Biochemist: How does the starting antibody Fv sit on this helix-turn-helix domain-containing protein from Thomasclavelia?

Target: MCLKINIAKIRYDKNISIRKLSLLSGVSKTAINDIENGKRYPNIKHLHDIAKALNIHISDLYDSPYK

Starting design: VH: EVKLVESGGGVVQPGGSRKLSCAASGFTFKNYVMAWVRQAPGKGPEWVTFIMFDGTIKYYADTVTGRFTISRENAKNTLHLEMSSLRSEDTAMYYCTRDLLGQSVKNLESVWGAGTTVTVSS VL: DIVLTQSPASLAVSLGQRATISCRASESVTDNGRSFLQWFQQKPGQPPRLLIHGGSNLASGVPARFSGSGSGTDFSLNIHPVEEDDFAMYFCQQNFILPDTFGGGTKLEIK

Backbone model:
């Protein structure tokens, strides 16, 4: 099992559009889109800012066998 | 029961100030995005501002930016709206709302108070 | 800002008939098949009541005679059969981008 990014799933479950998440987190819409589509891995600052905007623990944004 | 009660409305002169408050009960206040929505007589609702969970992220409609300040006291389950430089177009019923933002789509609840009226007399 | 244009502004409908209210957004409010569009009902002296969320999902406690459809920029609220309790103002609302915006409203009246 590989690293899985759960940003899209969580923001849909929380009724948050990609445009709102970008505005609330300060992470660009393009970066969020690329991360959600597997074109780019997030850095720790991306995860921190997104977790704050979603009001969740940073570790909820991803799944890994090494957590 | 989930309940929102606004207070602080009244009549104010143009250029004046007013502070609205909203007492929340029946839910874990800090877990919800809170907002102010206003409605002028005979018109549709207008979103004014919201404040995120811990109060560090806020957004304002362009029509009120620089004049209104939203805040929350999570320890007291209270939402506030400080209004300054009031204009006749700010005359409306002001609703405290529990916003849909950040709620689970399986359990969405739109909660509104009964509102408090602000009248800016010319 | 996303402008929501409702039509008609006023609609007269006989009891038992169908009422259809339209909402058009100035840009899409749909993201990967998920719509960020609500319908509210408002009676005089009361705050708005949520009827439909996400374009087509019935809110808790709302009768099944209310339904929502559409995606992208075009959405509809359908009421069938219209009952006496349904004569009110109706507003669409988008929460896709800030600021959240509401339509101008549609008044449903007895014909």
């Amino acid at each position: 099992m590989c690293l899985k990014i759960n940003i899209a799933k969580i923001r849909y479950d929380k009724n948050i559009s990609i445009r709102k998440l970008s505005l609330l987190s300060g992470v660009s819409k393009t970066a969020i889109n690329d991360i959600e589509n597997g074109k780019r891995y997030p850095n720790i600052k991306h995860l921190h800012d997104i977790a704050k905007a979603l009001n969740i623990h940073i570790s909820d944004l991803y799944d890994s066998p090494y957590k | 029961e989930v309940k929102l009660v606004e207070s602080g409305g009244g009549v104010v002169q143009p250029g004046g100030s007013r502070k609205l408050s909203c007492a929340a009960s029946g839910f874990t206040f800090k877990n919800y995005v809170m907002a102010w929505v206003r409605q002028a007589p005979g018109k549709g609702p207008e979103w004014v501002t919201f404040i995120m969970f811990d109060g560090t992220i806020k957004y304002y409609a362009d029509t009120v930016t620089g004049r209104f300040t939203i805040s929350r006291e999570n320890a007291k389950n209270t939402l506030h709206l400080e209004m300054s430089s009031l204009r006749s177009e700010d005359t409306a019923m002001y609703y405290c709302t529990r916003d849909l933002l950040g709620q689970s789509v399986k359990n969405l609840e739109s909660v509104w108070g009964a509102g408090t009226t602000v009248t800016v007399s010319s | 800002d996303i402008v929501l244009t409702q039509s008609p502004a006023s609609l007269a409908v006989s009891l038992g008939q169908r009422a259809t209210i339209s909402c058009r957004a100035s840009e899409s409010v749909t993201d990967n098949g998920r719509s960020f569009l609500q319908w509210f009902q408002q009676k005089p002296g009361q705050p708005p009541r949520l009827l439909i969320h996400g374009g087509s999902n019935l809110a808790s406690g709302v009768p099944a005679r209310f339904s929502g459809s559409g995606s992208g920029t075009d959405f509809s609220l359908n009421i069938h059969p219209v009952e006496e309790d349904d004569f009110a103002m109706y507003f669409c609302q988008q929460n896709f981008i800030l600021p959240d915006t509401f339509g101008g409203g549609t008044k449903l009246e007895i014909k």

Structural biologist: The structures and outcomes are all computed predictions, with no experimental test behind them. Numbering runs sequentially along each chain. CDR-L1 covers target R11, Y12 and the N15 to S17 loop, while CDR-H3 follows target D13 to I16. CDR-L3 meets the target helix carrying R19, K20 and L23, and CDR-H2 reaches target L23, L24, K52 and N55.

Biochemist: Is heavy-chain F50Q predicted to be a gain-of-affinity swap?

Structural biologist: No, predicted affinity falls. This CDR-H2 phenylalanine rests against target L24, whereas glutamine finds no lasting contact, although heavy-chain L101 now reaches that leucine. A polar amide may be unwelcome in this hydrophobic spot. The starting design remains the current lead.

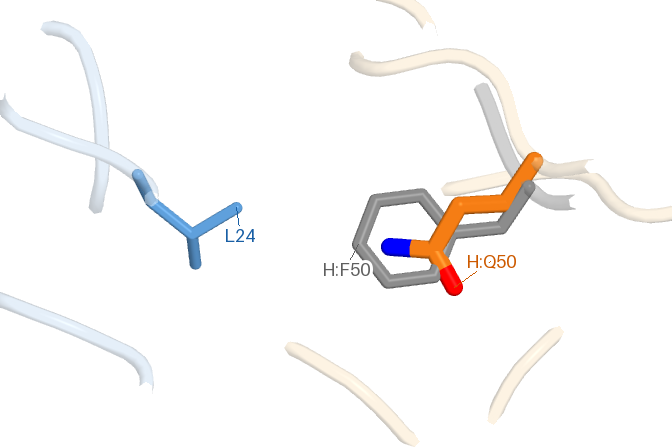
Heavy-chain F50Q beside target L24, with the old side chain gray, the new one orange and the target blue. Throughout, dashed lines are the polar contacts of just the one model drawn; a bond that most other predictions lack is treated as absent in the text.

Biochemist: Is the heavy-chain Q103V variant expected to bind less well than the current lead?

Structural biologist: No, it is predicted to bind better, and becomes the current lead. Either residue at this CDR-H3 position only grazes target D13, K14 and N15, but heavy-chain L101 gains packing against target L24. The compact, branched valine may help by shaping the loop.

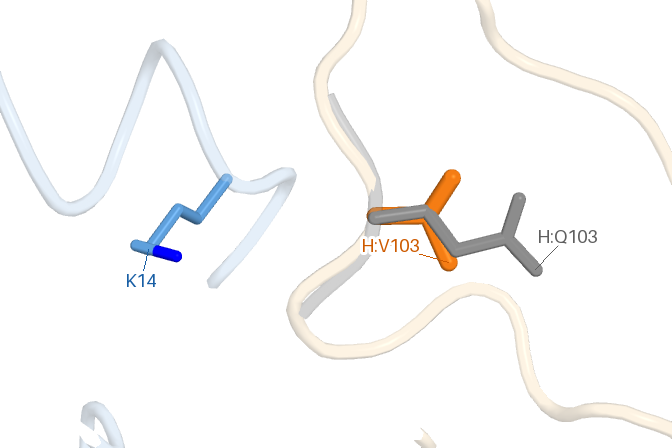
Heavy-chain Q103V with target K14.

Biochemist: Would one anticipate light-chain N32S to weaken predicted binding?

Structural biologist: No, comparable binding is expected. In CDR-L1, serine hydrogen-bonds to target Y12 as asparagine does, and light-chain D31 picks up contact with target I18. Either small, neutral polar residue seems adequate, so asparagine stays.

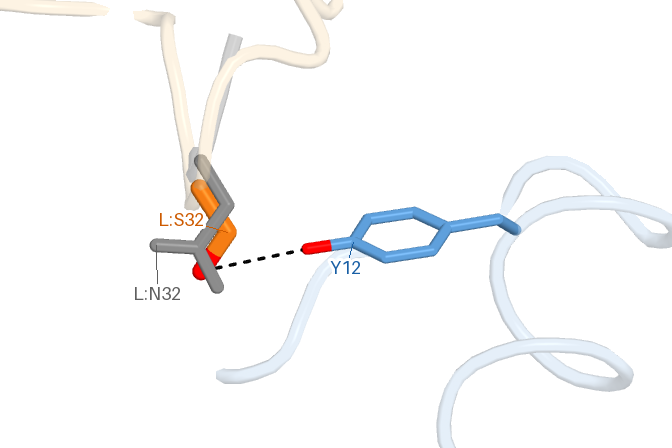
Light-chain N32S with target Y12.

Biochemist: Is the antibody predicted to bind better with heavy-chain L108I?

Structural biologist: No, modelled binding is about the same. The CDR-H3 leucine lies against target N15, which isoleucine only brushes, suggesting that this packing contributes little.

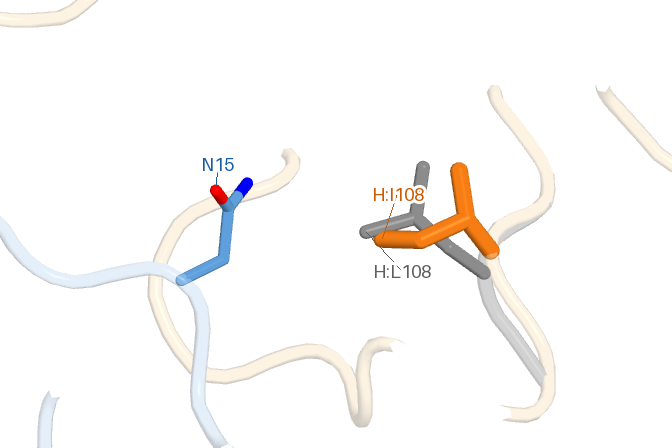
Heavy-chain L108I with target N15.

Biochemist: Is heavy-chain F50A a swap that raises computed affinity?

Structural biologist: No, predicted affinity is essentially unchanged. Alanine gives up the contact with target L24, and heavy-chain Y59 loses a hydrogen bond to the target L23 backbone, while light-chain D31 gains contact with target I18. The ring looks dispensable, so glutamine's penalty may come from its polarity, though that swap is made on the starting design.

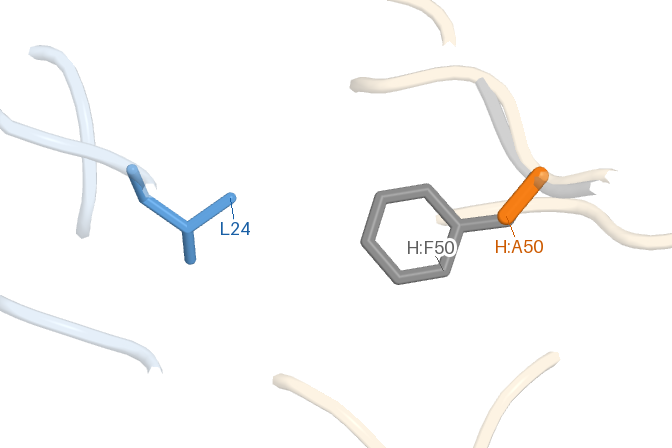
Heavy-chain F50A with target L24.

Biochemist: Is the heavy-chain L108F variant predicted to bind less well than the current lead?

Structural biologist: No, it is expected to bind just as well. Phenylalanine leans on target N15 as leucine does. The position apparently accepts several hydrophobic shapes without rewarding extra bulk, and leucine stays.

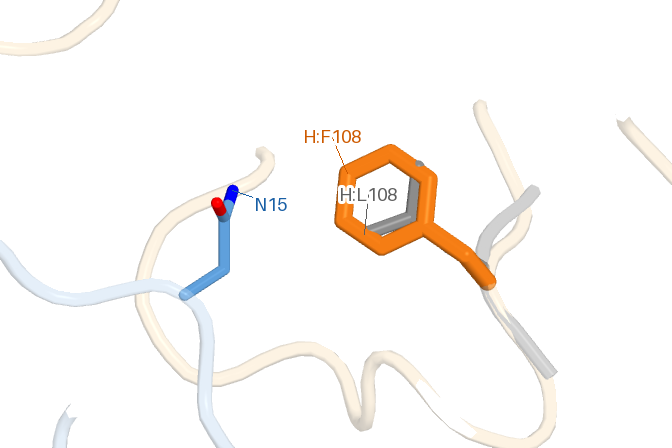
Heavy-chain L108F with target N15.

Biochemist: Would the heavy-chain F53L variant be expected to bind less well?

Structural biologist: No, similar binding is predicted. The CDR-H2 ring sits against target N55, which leucine scarcely reaches. Heavy-chain F50 also loses its packing with target L24, and heavy-chain Y59 its bond to the target L23 backbone, while light-chain D31 meets target I18. The lost contacts seem minor or compensated.

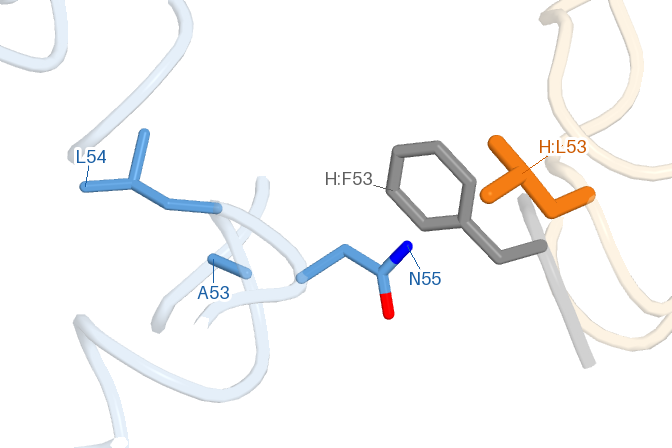
Heavy-chain F53L with target A53, L54 and N55.

Biochemist: Is the antibody expected to bind better with light-chain D100E?

Structural biologist: No, it is predicted to bind worse. Both acids form a salt bridge from CDR-L3 to target K20, and light-chain D31 gains contact with target I18, so the contacts don't explain the drop. Perhaps the longer glutamate must bend awkwardly to keep the pairing.

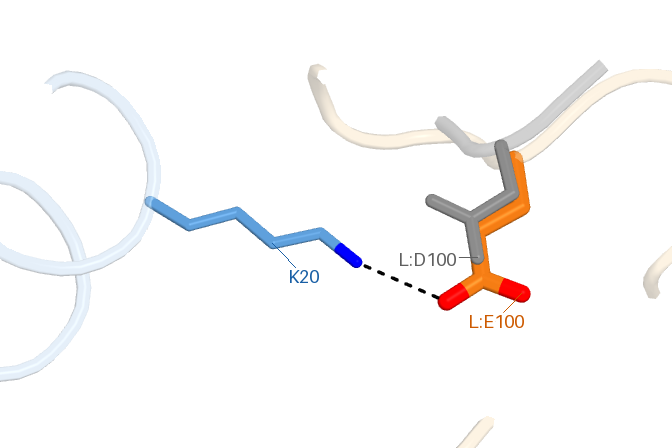
Light-chain D100E with target K20.

Biochemist: Is light-chain F36K modelled as a gain-of-affinity swap?

Structural biologist: No, predicted affinity falls sharply. This CDR-L1 phenylalanine lies across target N15, I16 and S17. With lysine, the complex cannot be placed reliably, so its contacts are unknown. A flexible, charged chain is probably a poor substitute for a flat ring against that loop.

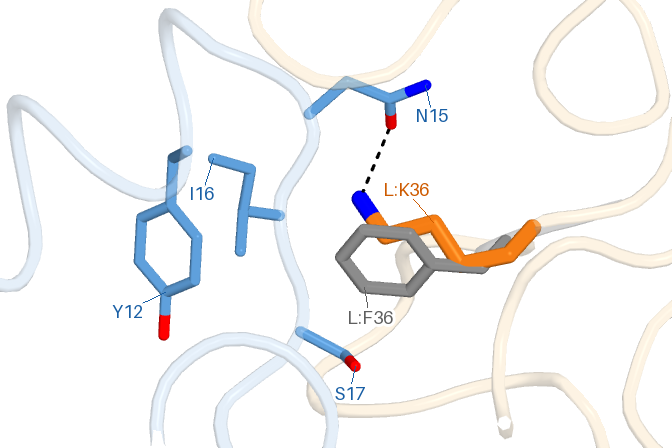
Light-chain F36K with target Y12, N15, I16 and S17.

Biochemist: Is the light-chain R34I variant expected to bind less well than the current lead?

Structural biologist: Yes, less well in the prediction. Both residues press against target Y12, but nearby light-chain D31 loses a hydrogen bond to the target I18 backbone. The branched isoleucine may disturb how CDR-L1 presents that aspartate.

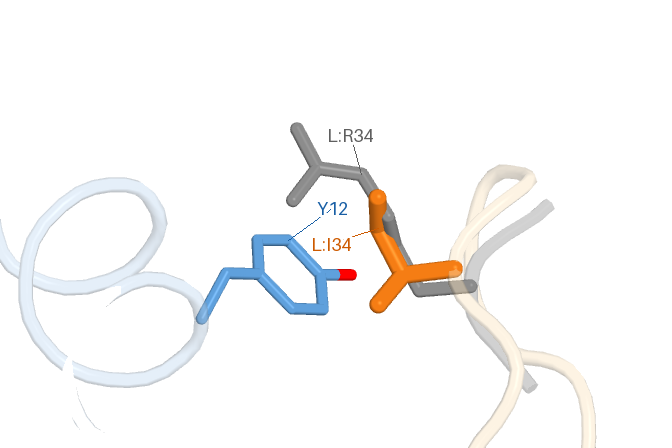
Light-chain R34I with target Y12.

Biochemist: Would weaker binding be expected with heavy-chain V103Y?

Structural biologist: Yes, weaker binding is predicted, so valine stays. Tyrosine skims target D13, K14 and N15 just as valine does, leaving no explanation in the contacts. Since valine outperforms both glutamine and tyrosine, CDR-H3 may prefer a compact residue here.

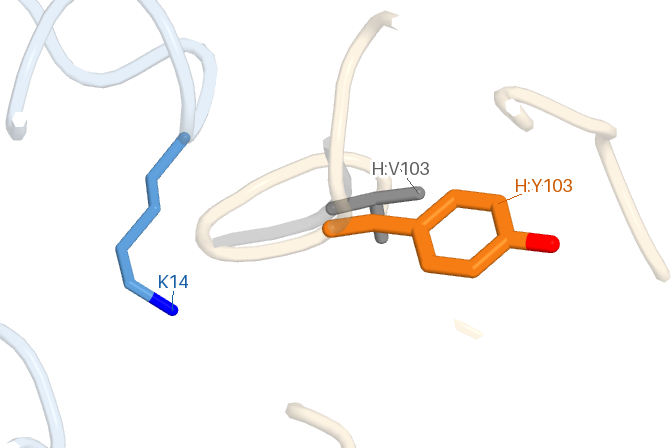
Heavy-chain V103Y with target K14.

Biochemist: Is the antibody predicted to bind better with light-chain N32E?

Structural biologist: No, computed binding is worse. The hydrogen bond to target Y12 disappears, with glutamate only glancing off target Y12 and N33. Light-chain D31 also loses its bond to the target I18 backbone. Unlike serine, a longer acid beside that aspartate may unsettle the loop.

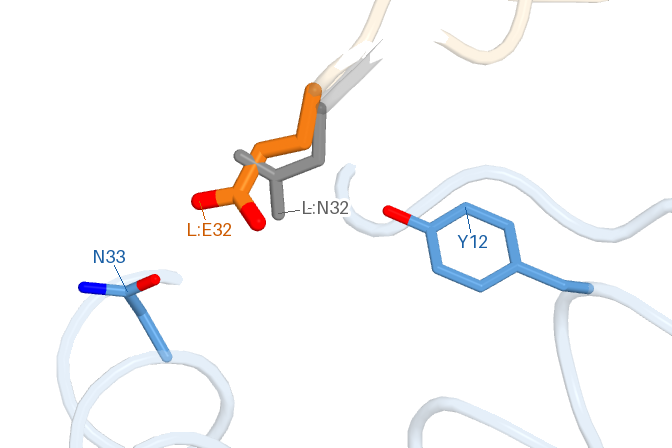
Light-chain N32E with target Y12 and N33.

Biochemist: Does heavy-chain G102D bring a gain in modelled affinity?

Structural biologist: No, it brings a large predicted loss. Aspartate keeps this CDR-H3 position's backbone hydrogen bond with target K14 and even adds a salt bridge to it, while heavy-chain Y59 loses its bond to the target L23 backbone. That hardly explains so large a drop. A side chain may strain the loop, or burying the charge may cost more than the bridge repays.

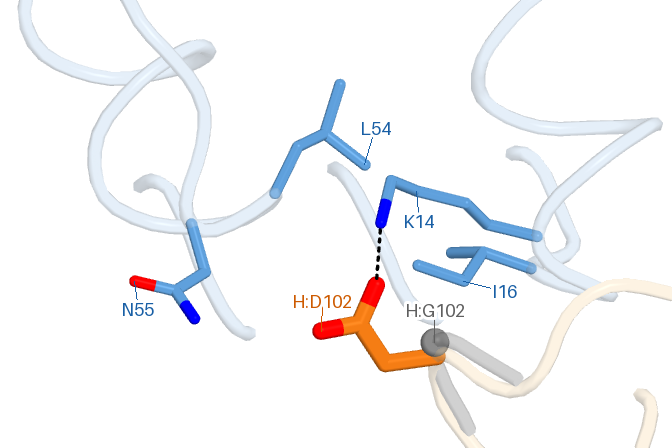
Heavy-chain G102D with target K14, I16, L54 and N55.

Biochemist: Is the heavy-chain K30N variant predicted to bind less well than the current lead?

Structural biologist: No, it is modelled to bind about as well. The CDR-H1 lysine has only a marginal contact with target N55, and asparagine has no stable one. Light-chain D31 again gains contact with target I18. The position seems too peripheral to matter much, and lysine stays.

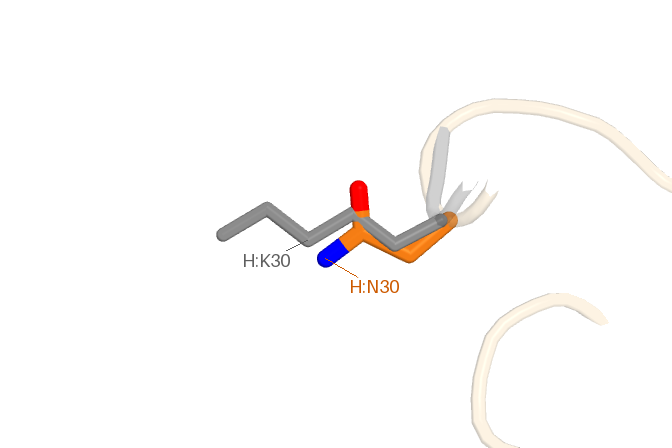
Heavy-chain K30N, with no target residue near enough to show.

Biochemist: Would the heavy-chain L100Q variant be expected to bind less well?

Structural biologist: Yes, its predicted binding is weaker. This leucine's backbone hydrogen-bonds to target N15, whereas glutamine merely grazes target K14 and N15. Heavy-chain L108 also loses its packing against target N15. The leucine side chain may hold CDR-H3 in the shape those contacts need.

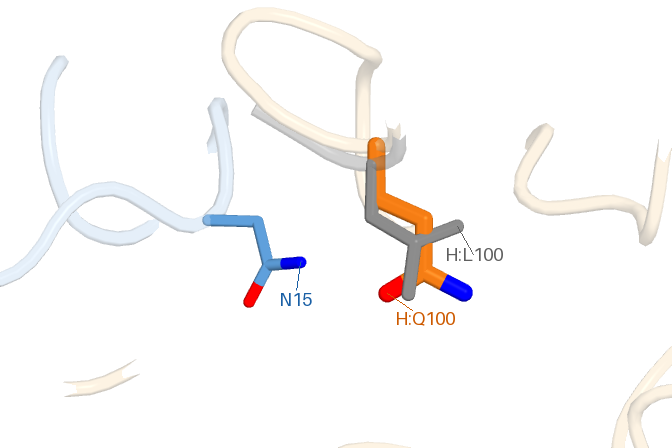
Heavy-chain L100Q with target N15.

Biochemist: Is the antibody expected to bind better with light-chain F36N?

Structural biologist: No, predicted binding is worse. Asparagine trades the ring's packing across target N15 to S17 for a hydrogen bond to N15. Heavy-chain T56 and S104 gain hydrogen bonds to target K52 and D13, respectively, and heavy-chain G102 bonds to target K14 without the former backbone pairing. Light-chain D31 loses its salt bridge to target R11, and heavy-chain L108 its packing with target N15. Together with the lysine variant, this suggests that polar groups cannot make up for the ring.

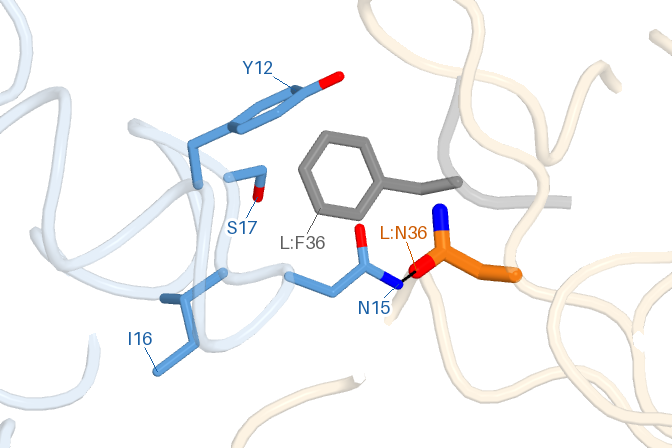
Light-chain F36N with target Y12, N15, I16 and S17.

Biochemist: Is heavy-chain I57Q expected to be a gain-of-affinity swap?

Structural biologist: Yes, predicted affinity improves, making this variant the current lead. The CDR-H2 isoleucine hardly reaches target L24, whereas glutamine hydrogen-bonds to its backbone. That bond seems to outweigh losing heavy-chain F50's packing with target L24 and heavy-chain Y59's bond to the target L23 backbone. Even a hydrophobic target residue offers polar backbone atoms.

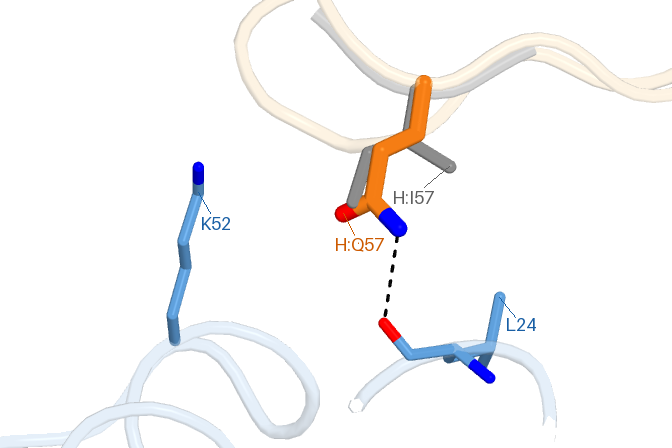
Heavy-chain I57Q with target L24 and K52.

Biochemist: Is the heavy-chain G102R variant expected to bind less well than the current lead?

Structural biologist: Yes, it is predicted to bind less well. Arginine keeps the backbone bond with target K14 and adds packing against target I16, L54 and N55, but puts a positive charge near that lysine. Repulsion may contribute, yet aspartate also loses, so glycine's small size or backbone freedom is probably what matters.

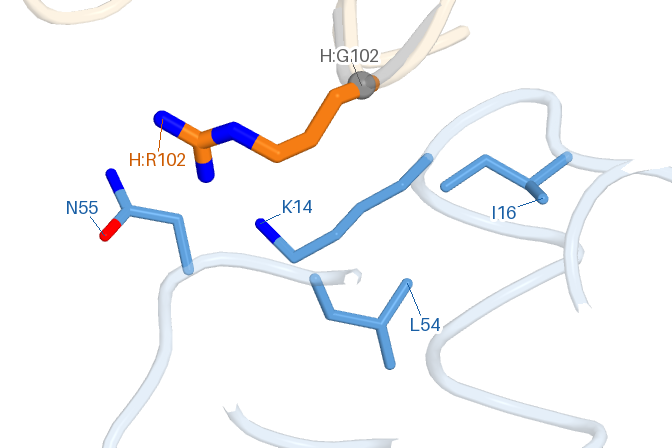
Heavy-chain G102R with target K14, I16, L54 and N55.

Biochemist: Which design comes out best overall?

Structural biologist: The one carrying heavy-chain I57Q+Q103V. It is predicted to bind far better than the starting design, with a confidently modelled interface.

Final design: VH: EVKLVESGGGVVQPGGSRKLSCAASGFTFKNYVMAWVRQAPGKGPEWVTFIMFDGTQKYYADTVTGRFTISRENAKNTLHLEMSSLRSEDTAMYYCTRDLLGVSVKNLESVWGAGTTVTVSS VL: DIVLTQSPASLAVSLGQRATISCRASESVTDNGRSFLQWFQQKPGQPPRLLIHGGSNLASGVPARFSGSGSGTDFSLNIHPVEEDDFAMYFCQQNFILPDTFGGGTKLEIK

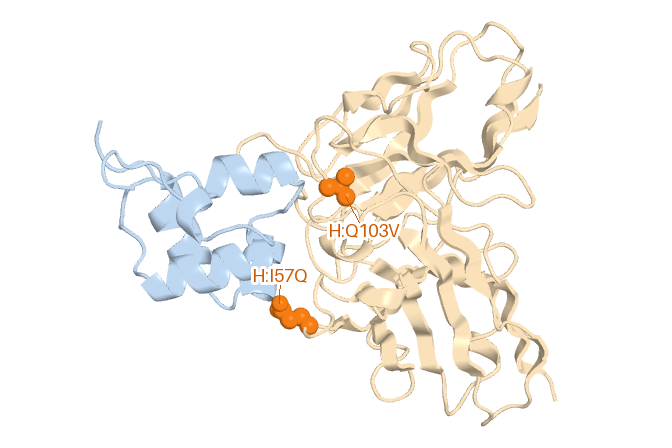
The whole final complex, with the target pale blue, the antibody pale orange and the heavy-chain I57Q+Q103V side chains as orange spheres.

Biochemist: What does this target want from a binder?

Structural biologist: The predictions favor a close fit around target Y12 to K20. On the light chain, that means an aromatic ring at 36 over the target loop, a small neutral hydrogen-bonding residue at 32, arginine at 34 and the short aspartate at 100 facing target K20. Light-chain D31 ties into target R11, Y12 and I18, though no swap isolates its contribution.

On the heavy chain, they favor leucine at 100, glycine at 102 and valine at 103, all bonding to the target through their backbones, plus glutamine at 57 to reach the target L24 backbone. Heavy-chain 30, 53 and 108 tolerate the swaps seen here, and 50 accepts alanine.

They disfavor polar replacements at light-chain 36 or heavy-chain 50 and 100, glutamate at light-chain 32 or 100, isoleucine at light-chain 34, bulk at heavy-chain 103 and either charge at heavy-chain 102. An added salt bridge or hydrogen bond does not appear to repay the loss of a well-placed glycine or ring.